User: What is the target?

Model: It is a bacterial protein containing a DksA/TraR C4-type zinc finger domain. The site combines its N-terminus with an acidic, glycine-rich stretch, mostly loop, and a few residues near its C-terminus.

User: Here is the target: MIDAQKYKGRLEEELSKLEEELKSVGHINPKNPADWEASAPNMNVDKADKNEMADAIEEYETNTAVLKELEIRYNNVKKALKKIEDGTYGVCEISGEEIEEDRLNANPAARTCKNHIEEEVSLSS

And here is the starting binder, a nanobody: EVQLLESGGGEVQPGGSLRLSCAASGFTFSRFYMSWYRQAPGKQREWVSTIGTSGNANYAESVKGRFTISRDNAKNTLYLQMSSLRAEDTAVYYCAKVNGLRDRSGGGRFSWGQGTLVTVKP

Here is the predicted structure of the unmutated complex.
Amino acid sequence: MIDAQKYKGRLEEELSKLEEELKSVGHINPKNPADWEASAPNMNVDKADKNEMADAIEEYETNTAVLKELEIRYNNVKKALKKIEDGTYGVCEISGEEIEEDRLNANPAARTCKNHIEEEVSLSS
Amino acid sequence: EVQLLESGGGEVQPGGSLRLSCAASGFTFSRFYMSWYRQAPGKQREWVSTIGTSGNANYAESVKGRFTISRDNAKNTLYLQMSSLRAEDTAVYYCAKVNGLRDRSGGGRFSWGQGTLVTVKP
Repeated sequence: MIDAQKYKGRLEEELSKLEEELKSVGHINPKNPADWEASAPNMNVDKADKNEMADAIEEYETNTAVLKELEIRYNNVKKALKKIEDGTYGVCEISGEEIEEDRLNANPAARTCKNHIEEEVSLSS
Repeated sequence: EVQLLESGGGEVQPGGSLRLSCAASGFTFSRFYMSWYRQAPGKQREWVSTIGTSGNANYAESVKGRFTISRDNAKNTLYLQMSSLRAEDTAVYYCAKVNGLRDRSGGGRFSWGQGTLVTVKP
């Protein structure tokens, strides 16, 4: 069995870091705490100035892309911590068998064993 | 077909001991994590303990030091030795196999047994 306590501290530190990063680019959806909404850039833009409008749109698209990646990592870390609480940490969500220790050492929030890495993207959050 | 059959429940005085057993079939028992859960009346089912394929175990804080999970892979049997029992330990105890997505033919995240009742008199 994977020793969940070995990874718990790293997961808690990562969760705190991700919460700080998420707050810099977005906010929690009040209807769904697992969903973060990107903040629109708060810029006073002259709508007749095409360069100001293009810059504002580009910044919002960048924040949205960054938020999406951070949200996925955040949700995976939260799932990993919940798995520690319910005794399922280290179980591959595809096969039900143990995740390799070297995979968990590299990514404590891994949801699958090495053989199913490509299937991890199809897992629901 | 996964089958999990719990036994060993009963009535006991506070401070007493019980040993629960779970006979498993329909899957390669030695390759899977096995768990005990419990459900008190009017409450959600809660995790008690999990044992891995090598015999290492984790416990909920409420049972650490009082309960011991073990497994016998040759007999396909999961055990829970309970000691220093308290009134709050009164519940139906369930044996559980943790499923992967490939194991979820109409099931959920877990395959469950029928449960065995443990009653600790107040």

How do they meet?

Model: All structures and binding outcomes here are computed, not measured. Numbering is sequential along each chain rather than following an antibody scheme.

The binder's CDR1 loop lies against target Gly96 to Glu98 and reaches Met1 and Val91. CDR2 also meets Met1, while framework residues Tyr37 and Trp47 contact target Asp86. CDR3 extends from target Thr88 past Ile94 to Glu119. Each trial is compared with the parent, the best design so far.

User: Would changing binder aspartate 103 to lysine be preferred over the parent for engaging the target?

Model: No, the parent is predicted to bind far better. Asp103 in CDR3 only grazes target Ser95, yet the lysine variant cannot be placed reliably. That slight contact does not explain the loss.

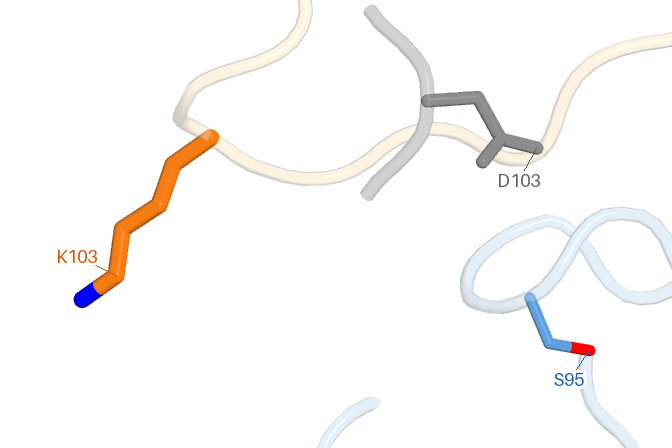
Aspartate 103 (gray) to lysine (orange), overlaid on the parent's pose, with target Ser95 (blue). These views use one predicted model apiece and draw its polar contacts as dashes; only those that persist from model to model count as bonds in the text.

User: Does arginine 102 to serine make a weaker or stronger partner?

Model: Apparently neither, in the predictions. Arg102 in CDR3 packs against and hydrogen-bonds with target Ile94 and His116, and forms a salt bridge with Glu119. Serine instead bonds to the backbone of target Glu93. The pose shifts, losing contacts at the target's N-terminus but adding others at Lys83, Gly87 and Gly96, which may compensate. The parent stays.

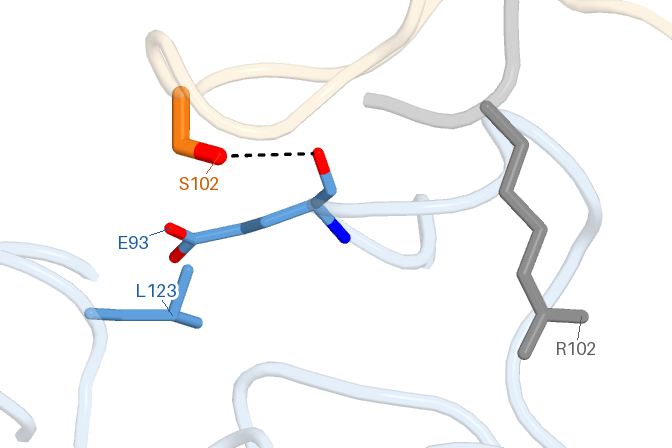
Arginine 102 to serine, with the parent overlaid on the new pose, beside target Glu93 and Leu123.

User: Is the asparagine 56 to serine variant going to bind worse?

Model: No, it is expected to bind about equally. Both small polar side chains rest against target Met1 from CDR2, so they seem interchangeable. Asn56 is retained.

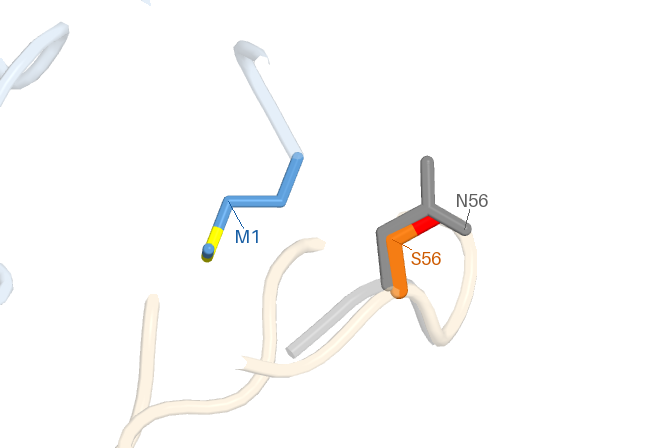
Asparagine 56 to serine, with target Met1.

User: Is arginine 102 to isoleucine likely to strengthen binding?

Model: No, it is predicted to weaken it greatly. No dependable pose replaces arginine's contacts with target Ile94, His116 and Glu119. Since serine is tolerated, the lost charge is probably not the whole reason; a branched hydrocarbon may fit poorly among these polar groups.

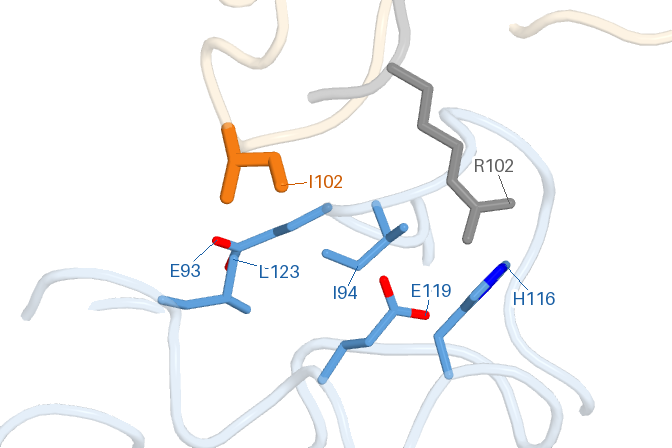
Arginine 102 to isoleucine, overlaid on the parent's pose, with target Ile94, His116 and Glu119.

User: Does glycine 100 to arginine enhance binding?

Model: No, it sharply reduces predicted binding. Gly100 in CDR3 skims the target loop from Cys92 to Gly96, and the variant has no convincing placement. There may be no room for a long side chain, or CDR3 may need glycine's flexibility.

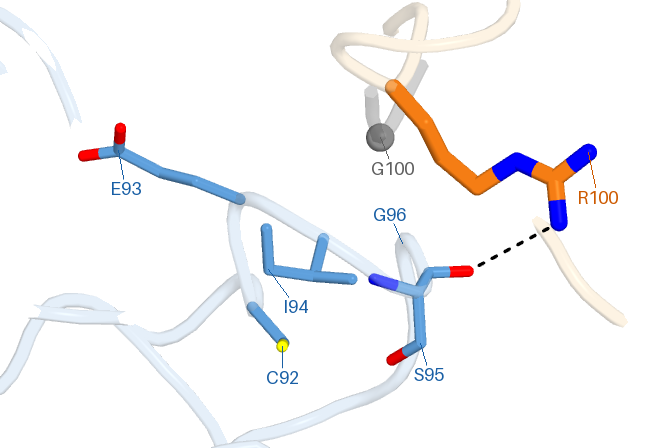
Glycine 100 to arginine, with target Cys92 through Gly96.

User: Indicate whether arginine 109 to tryptophan raises, lowers or preserves binding.

Model: It lowers computed binding greatly. Arg109 in CDR3 has no persistent target contact, and the variant's pose is uncertain, so contacts offer no explanation.

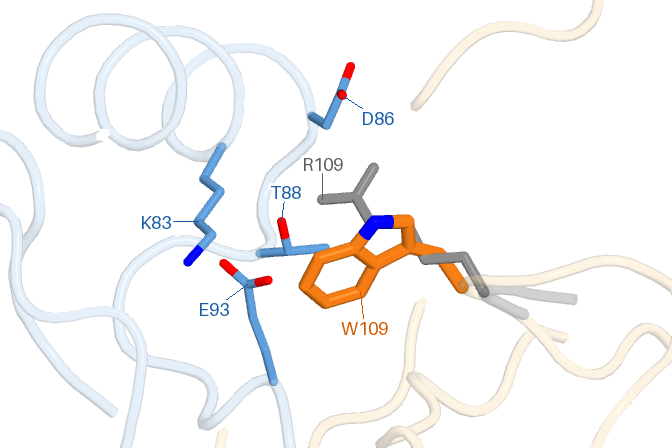
Arginine 109 to tryptophan, with target Lys83, Asp86, Thr88 and Glu93.

User: Would phenylalanine 32 to valine be preferred over the parent?

Model: No, neither is predicted to bind better. Phe32 in CDR1 lies against target Gly96, which the shorter valine only brushes. The ring's packing seems dispensable, but the parent is unchanged.

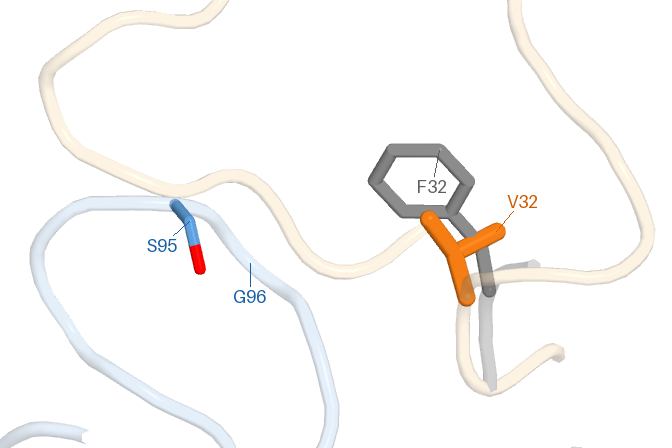
Phenylalanine 32 to valine, with target Ser95 and Gly96.

User: Is the valine 98 to lysine variant a weaker or stronger partner?

Model: Weaker, it appears from the prediction. Val98 in CDR3 sits against target Thr88 and Val91, whereas the lysine variant finds no reliable pose. This parent may not readily accommodate a longer, charged side chain there.

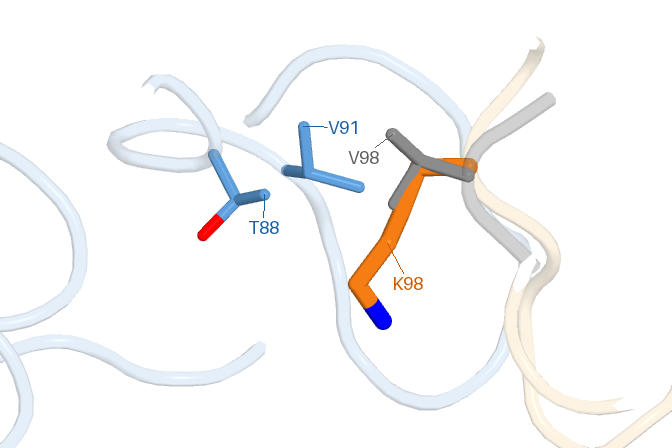
Valine 98 to lysine, with target Thr88 and Val91.

User: Is phenylalanine 110 to asparagine going to make binding worse?

Model: Yes, modelled binding is worse. Phe110 in CDR3 covers target Thr88, and with asparagine the placement becomes uncertain. A small amide probably cannot replace the ring's broad nonpolar surface.

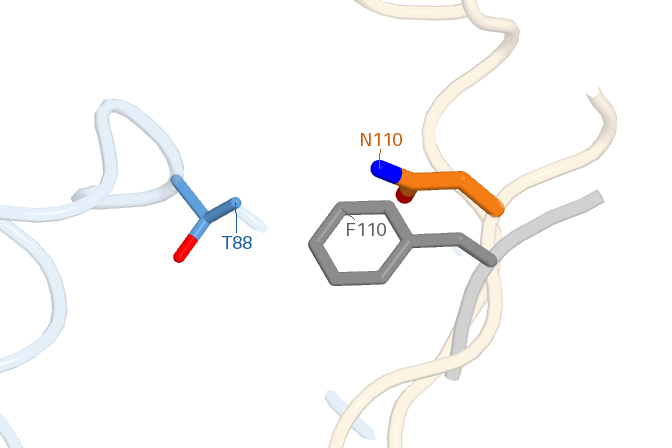
Phenylalanine 110 to asparagine, with target Thr88.

User: Is threonine 50 to alanine likely to strengthen binding?

Model: No, it is predicted to be about neutral. Thr50 in CDR2 touches target Met1 and Gly87 and hydrogen-bonds to the latter's backbone; alanine hardly reaches Gly87. Binder Tyr33 also loses contacts, but Thr53 gains a hydrogen bond to target Glu98, perhaps offsetting this. Thr50 stays.

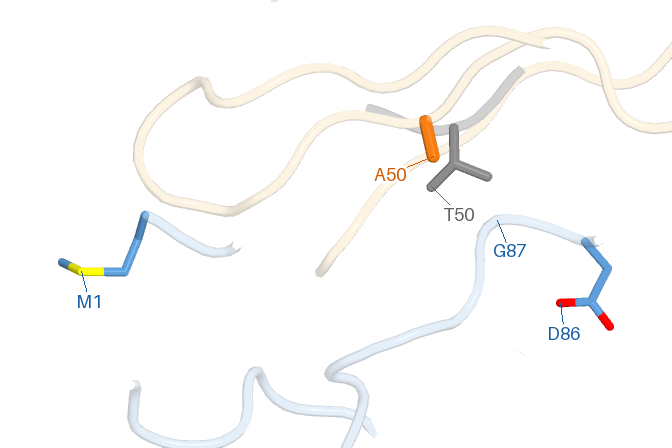
Threonine 50 to alanine, with target Met1, Asp86 and Gly87.

User: Does tyrosine 33 to isoleucine enhance binding?

Model: Yes, it greatly enhances predicted binding, and this variant becomes the parent. Isoleucine keeps this CDR1 position's packing against target Met1, Val91 and Glu98, while giving up tyrosine's hydrogen bonds to Glu98 and the Ile2 backbone. Binder Thr50 and Asn58 lose their packing against Met1, but Thr53 now bonds to target Glu98 through both backbone and side chain. The more compact hydrophobic residue plausibly lets CDR2 settle against that glutamate.

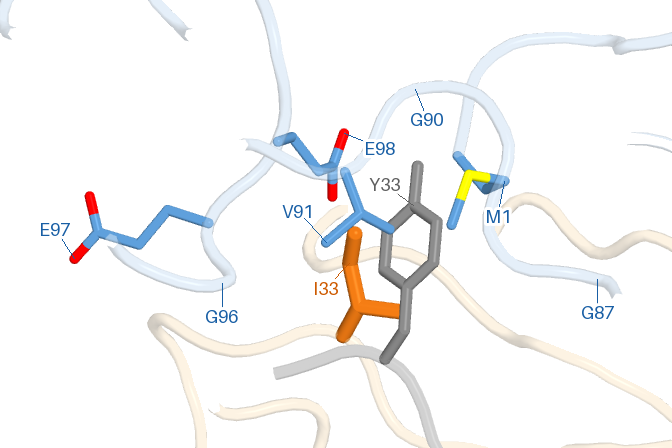
Tyrosine 33 to isoleucine, with target Met1, Val91 and Glu98.

User: Indicate whether threonine 50 to leucine raises, lowers or preserves binding.

Model: It lowers predicted binding severely. The parent's Thr50 hydrogen-bonds to the backbone of target Gly87, and the leucine variant lacks a trustworthy pose. Alanine also lacks that hydroxyl and is tolerated in the earlier parent, so bulk is the likelier problem.

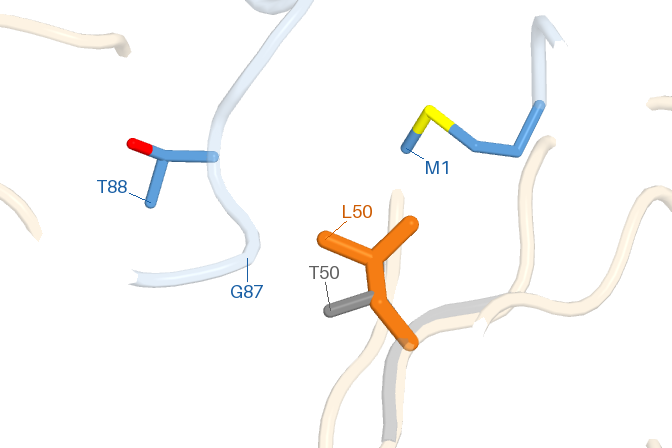
Threonine 50 to leucine, overlaid on the parent's pose, with target Met1, Gly87 and Thr88.

User: Would valine 98 to lysine be preferred over the current parent?

Model: Yes, it is predicted to bind better, and it is carried forward. Here Val98 packs only against target Val91, while lysine reaches Thr88 too, probably using its long hydrocarbon stem. The two trials of this substitution differ only at binder position 33, so its value depends on that residue.

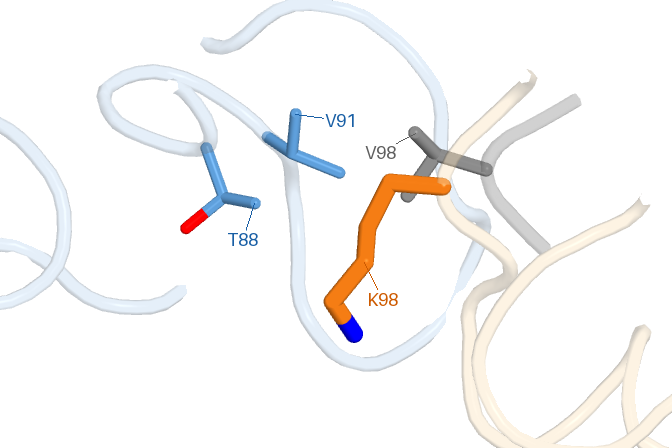
Valine 98 to lysine, with target Thr88 and Val91.

User: Does arginine 31 to glutamate make a weaker or stronger partner?

Model: Much weaker, according to the prediction. Arg31 in CDR1 lies against target Glu97, its salt-bridge partner in the starting design. The variant has no clear pose, plausibly because the two glutamates repel each other.

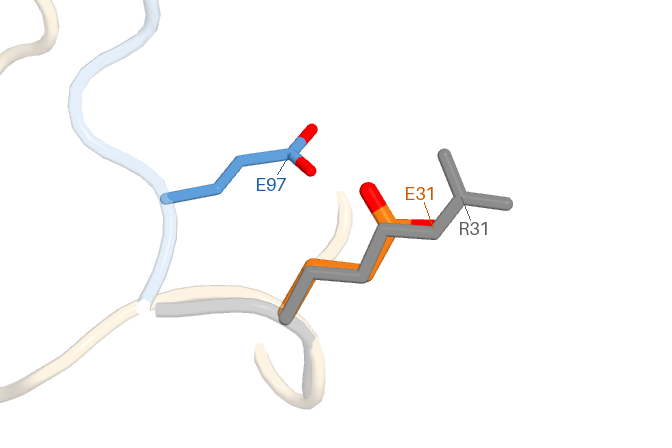
Arginine 31 to glutamate, overlaid on the parent's pose, with target Glu97.

User: Is the isoleucine 33 to alanine variant going to bind worse?

Model: Yes, it is expected to bind far worse. Ile33 nestles among target Met1, Gly90, Val91 and Glu98, and with alanine the binder cannot be placed with confidence. A methyl group probably leaves that space underfilled, so being smaller than tyrosine is not enough.

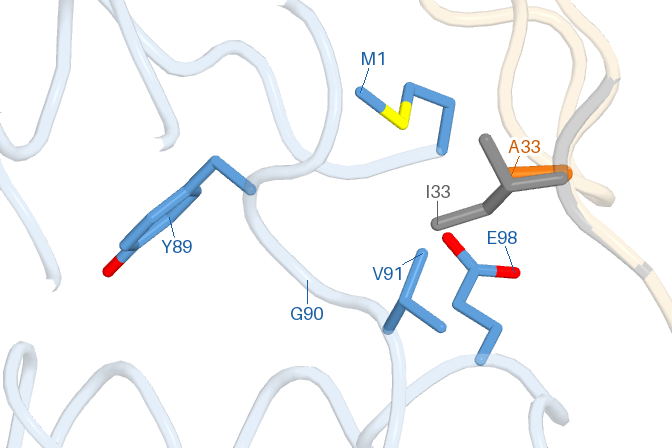
Isoleucine 33 to alanine, overlaid on the parent's pose, with target Met1, Gly90, Val91 and Glu98.

User: Is asparagine 58 to glutamine likely to strengthen binding?

Model: No, it is predicted to weaken it. In this parent, Asn58 in CDR2 hydrogen-bonds to the backbone of target Ile2 and Ala4 and packs against Ala4. Glutamine keeps only the packing, suggesting that its extra methylene moves the amide out of position.

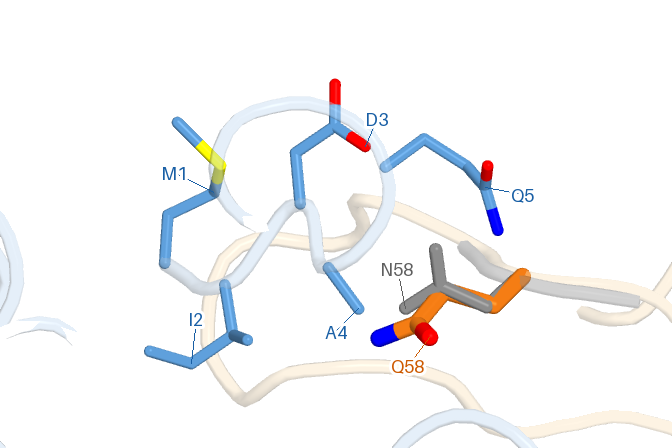
Asparagine 58 to glutamine, with target Met1 through Gln5.

User: Does serine 54 to tryptophan enhance binding?

Model: No, it greatly reduces computed binding. Ser54 in CDR2 only brushes target Met1, while tryptophan packs against it. The added contact does not explain the loss, though a bulky ring might disturb the fit nearby.

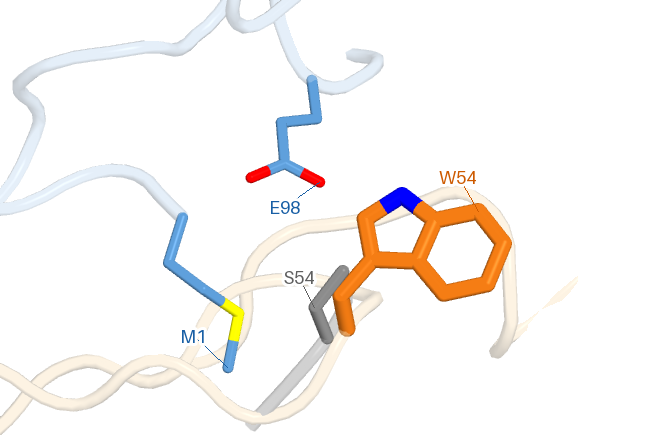
Serine 54 to tryptophan, with target Met1 and Glu98.

User: Which design is best overall?

Model: The one combining tyrosine 33 to isoleucine with valine 98 to lysine. It is predicted to bind far better than the start, with moderate confidence in the modelled interface.

Its sequence is: EVQLLESGGGEVQPGGSLRLSCAASGFTFSRFIMSWYRQAPGKQREWVSTIGTSGNANYAESVKGRFTISRDNAKNTLYLQMSSLRAEDTAVYYCAKKNGLRDRSGGGRFSWGQGTLVTVKP

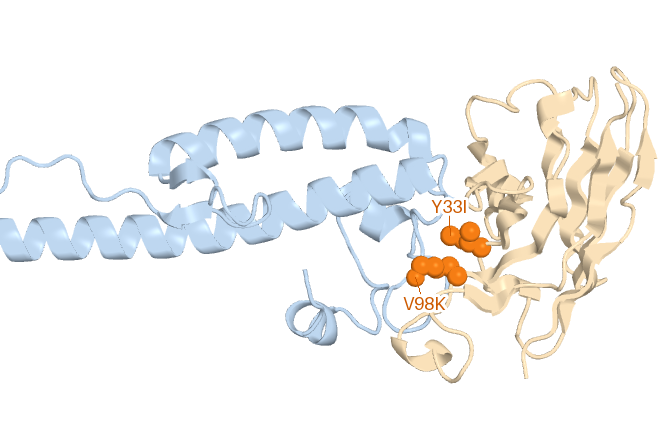
The final complex, with the target pale blue, the binder pale orange and the substituted side chains as orange spheres.

User: What does this target want from a binder?

Model: The predictions favor a medium-sized hydrophobic residue at binder position 33, against target Met1 and Val91, with binder Thr53 bonding to target Glu98. Lys98 is favored alongside Ile33, but not Tyr33, and joins Phe110 in covering target Thr88. They also favor Arg31 beside target Glu97, Asn58 along the target's N-terminal backbone, small residues at binder positions 50, 54 and 100, and a polar one at 102. Positions 32 and 56 tolerate the smaller residues tried.

They disfavor negative charge at binder position 31, alanine at 33, a longer amide at 58, isoleucine at 102, asparagine at 110 and added bulk at the small positions. Asp103 and Arg109 are best kept too, despite making little contact with the target.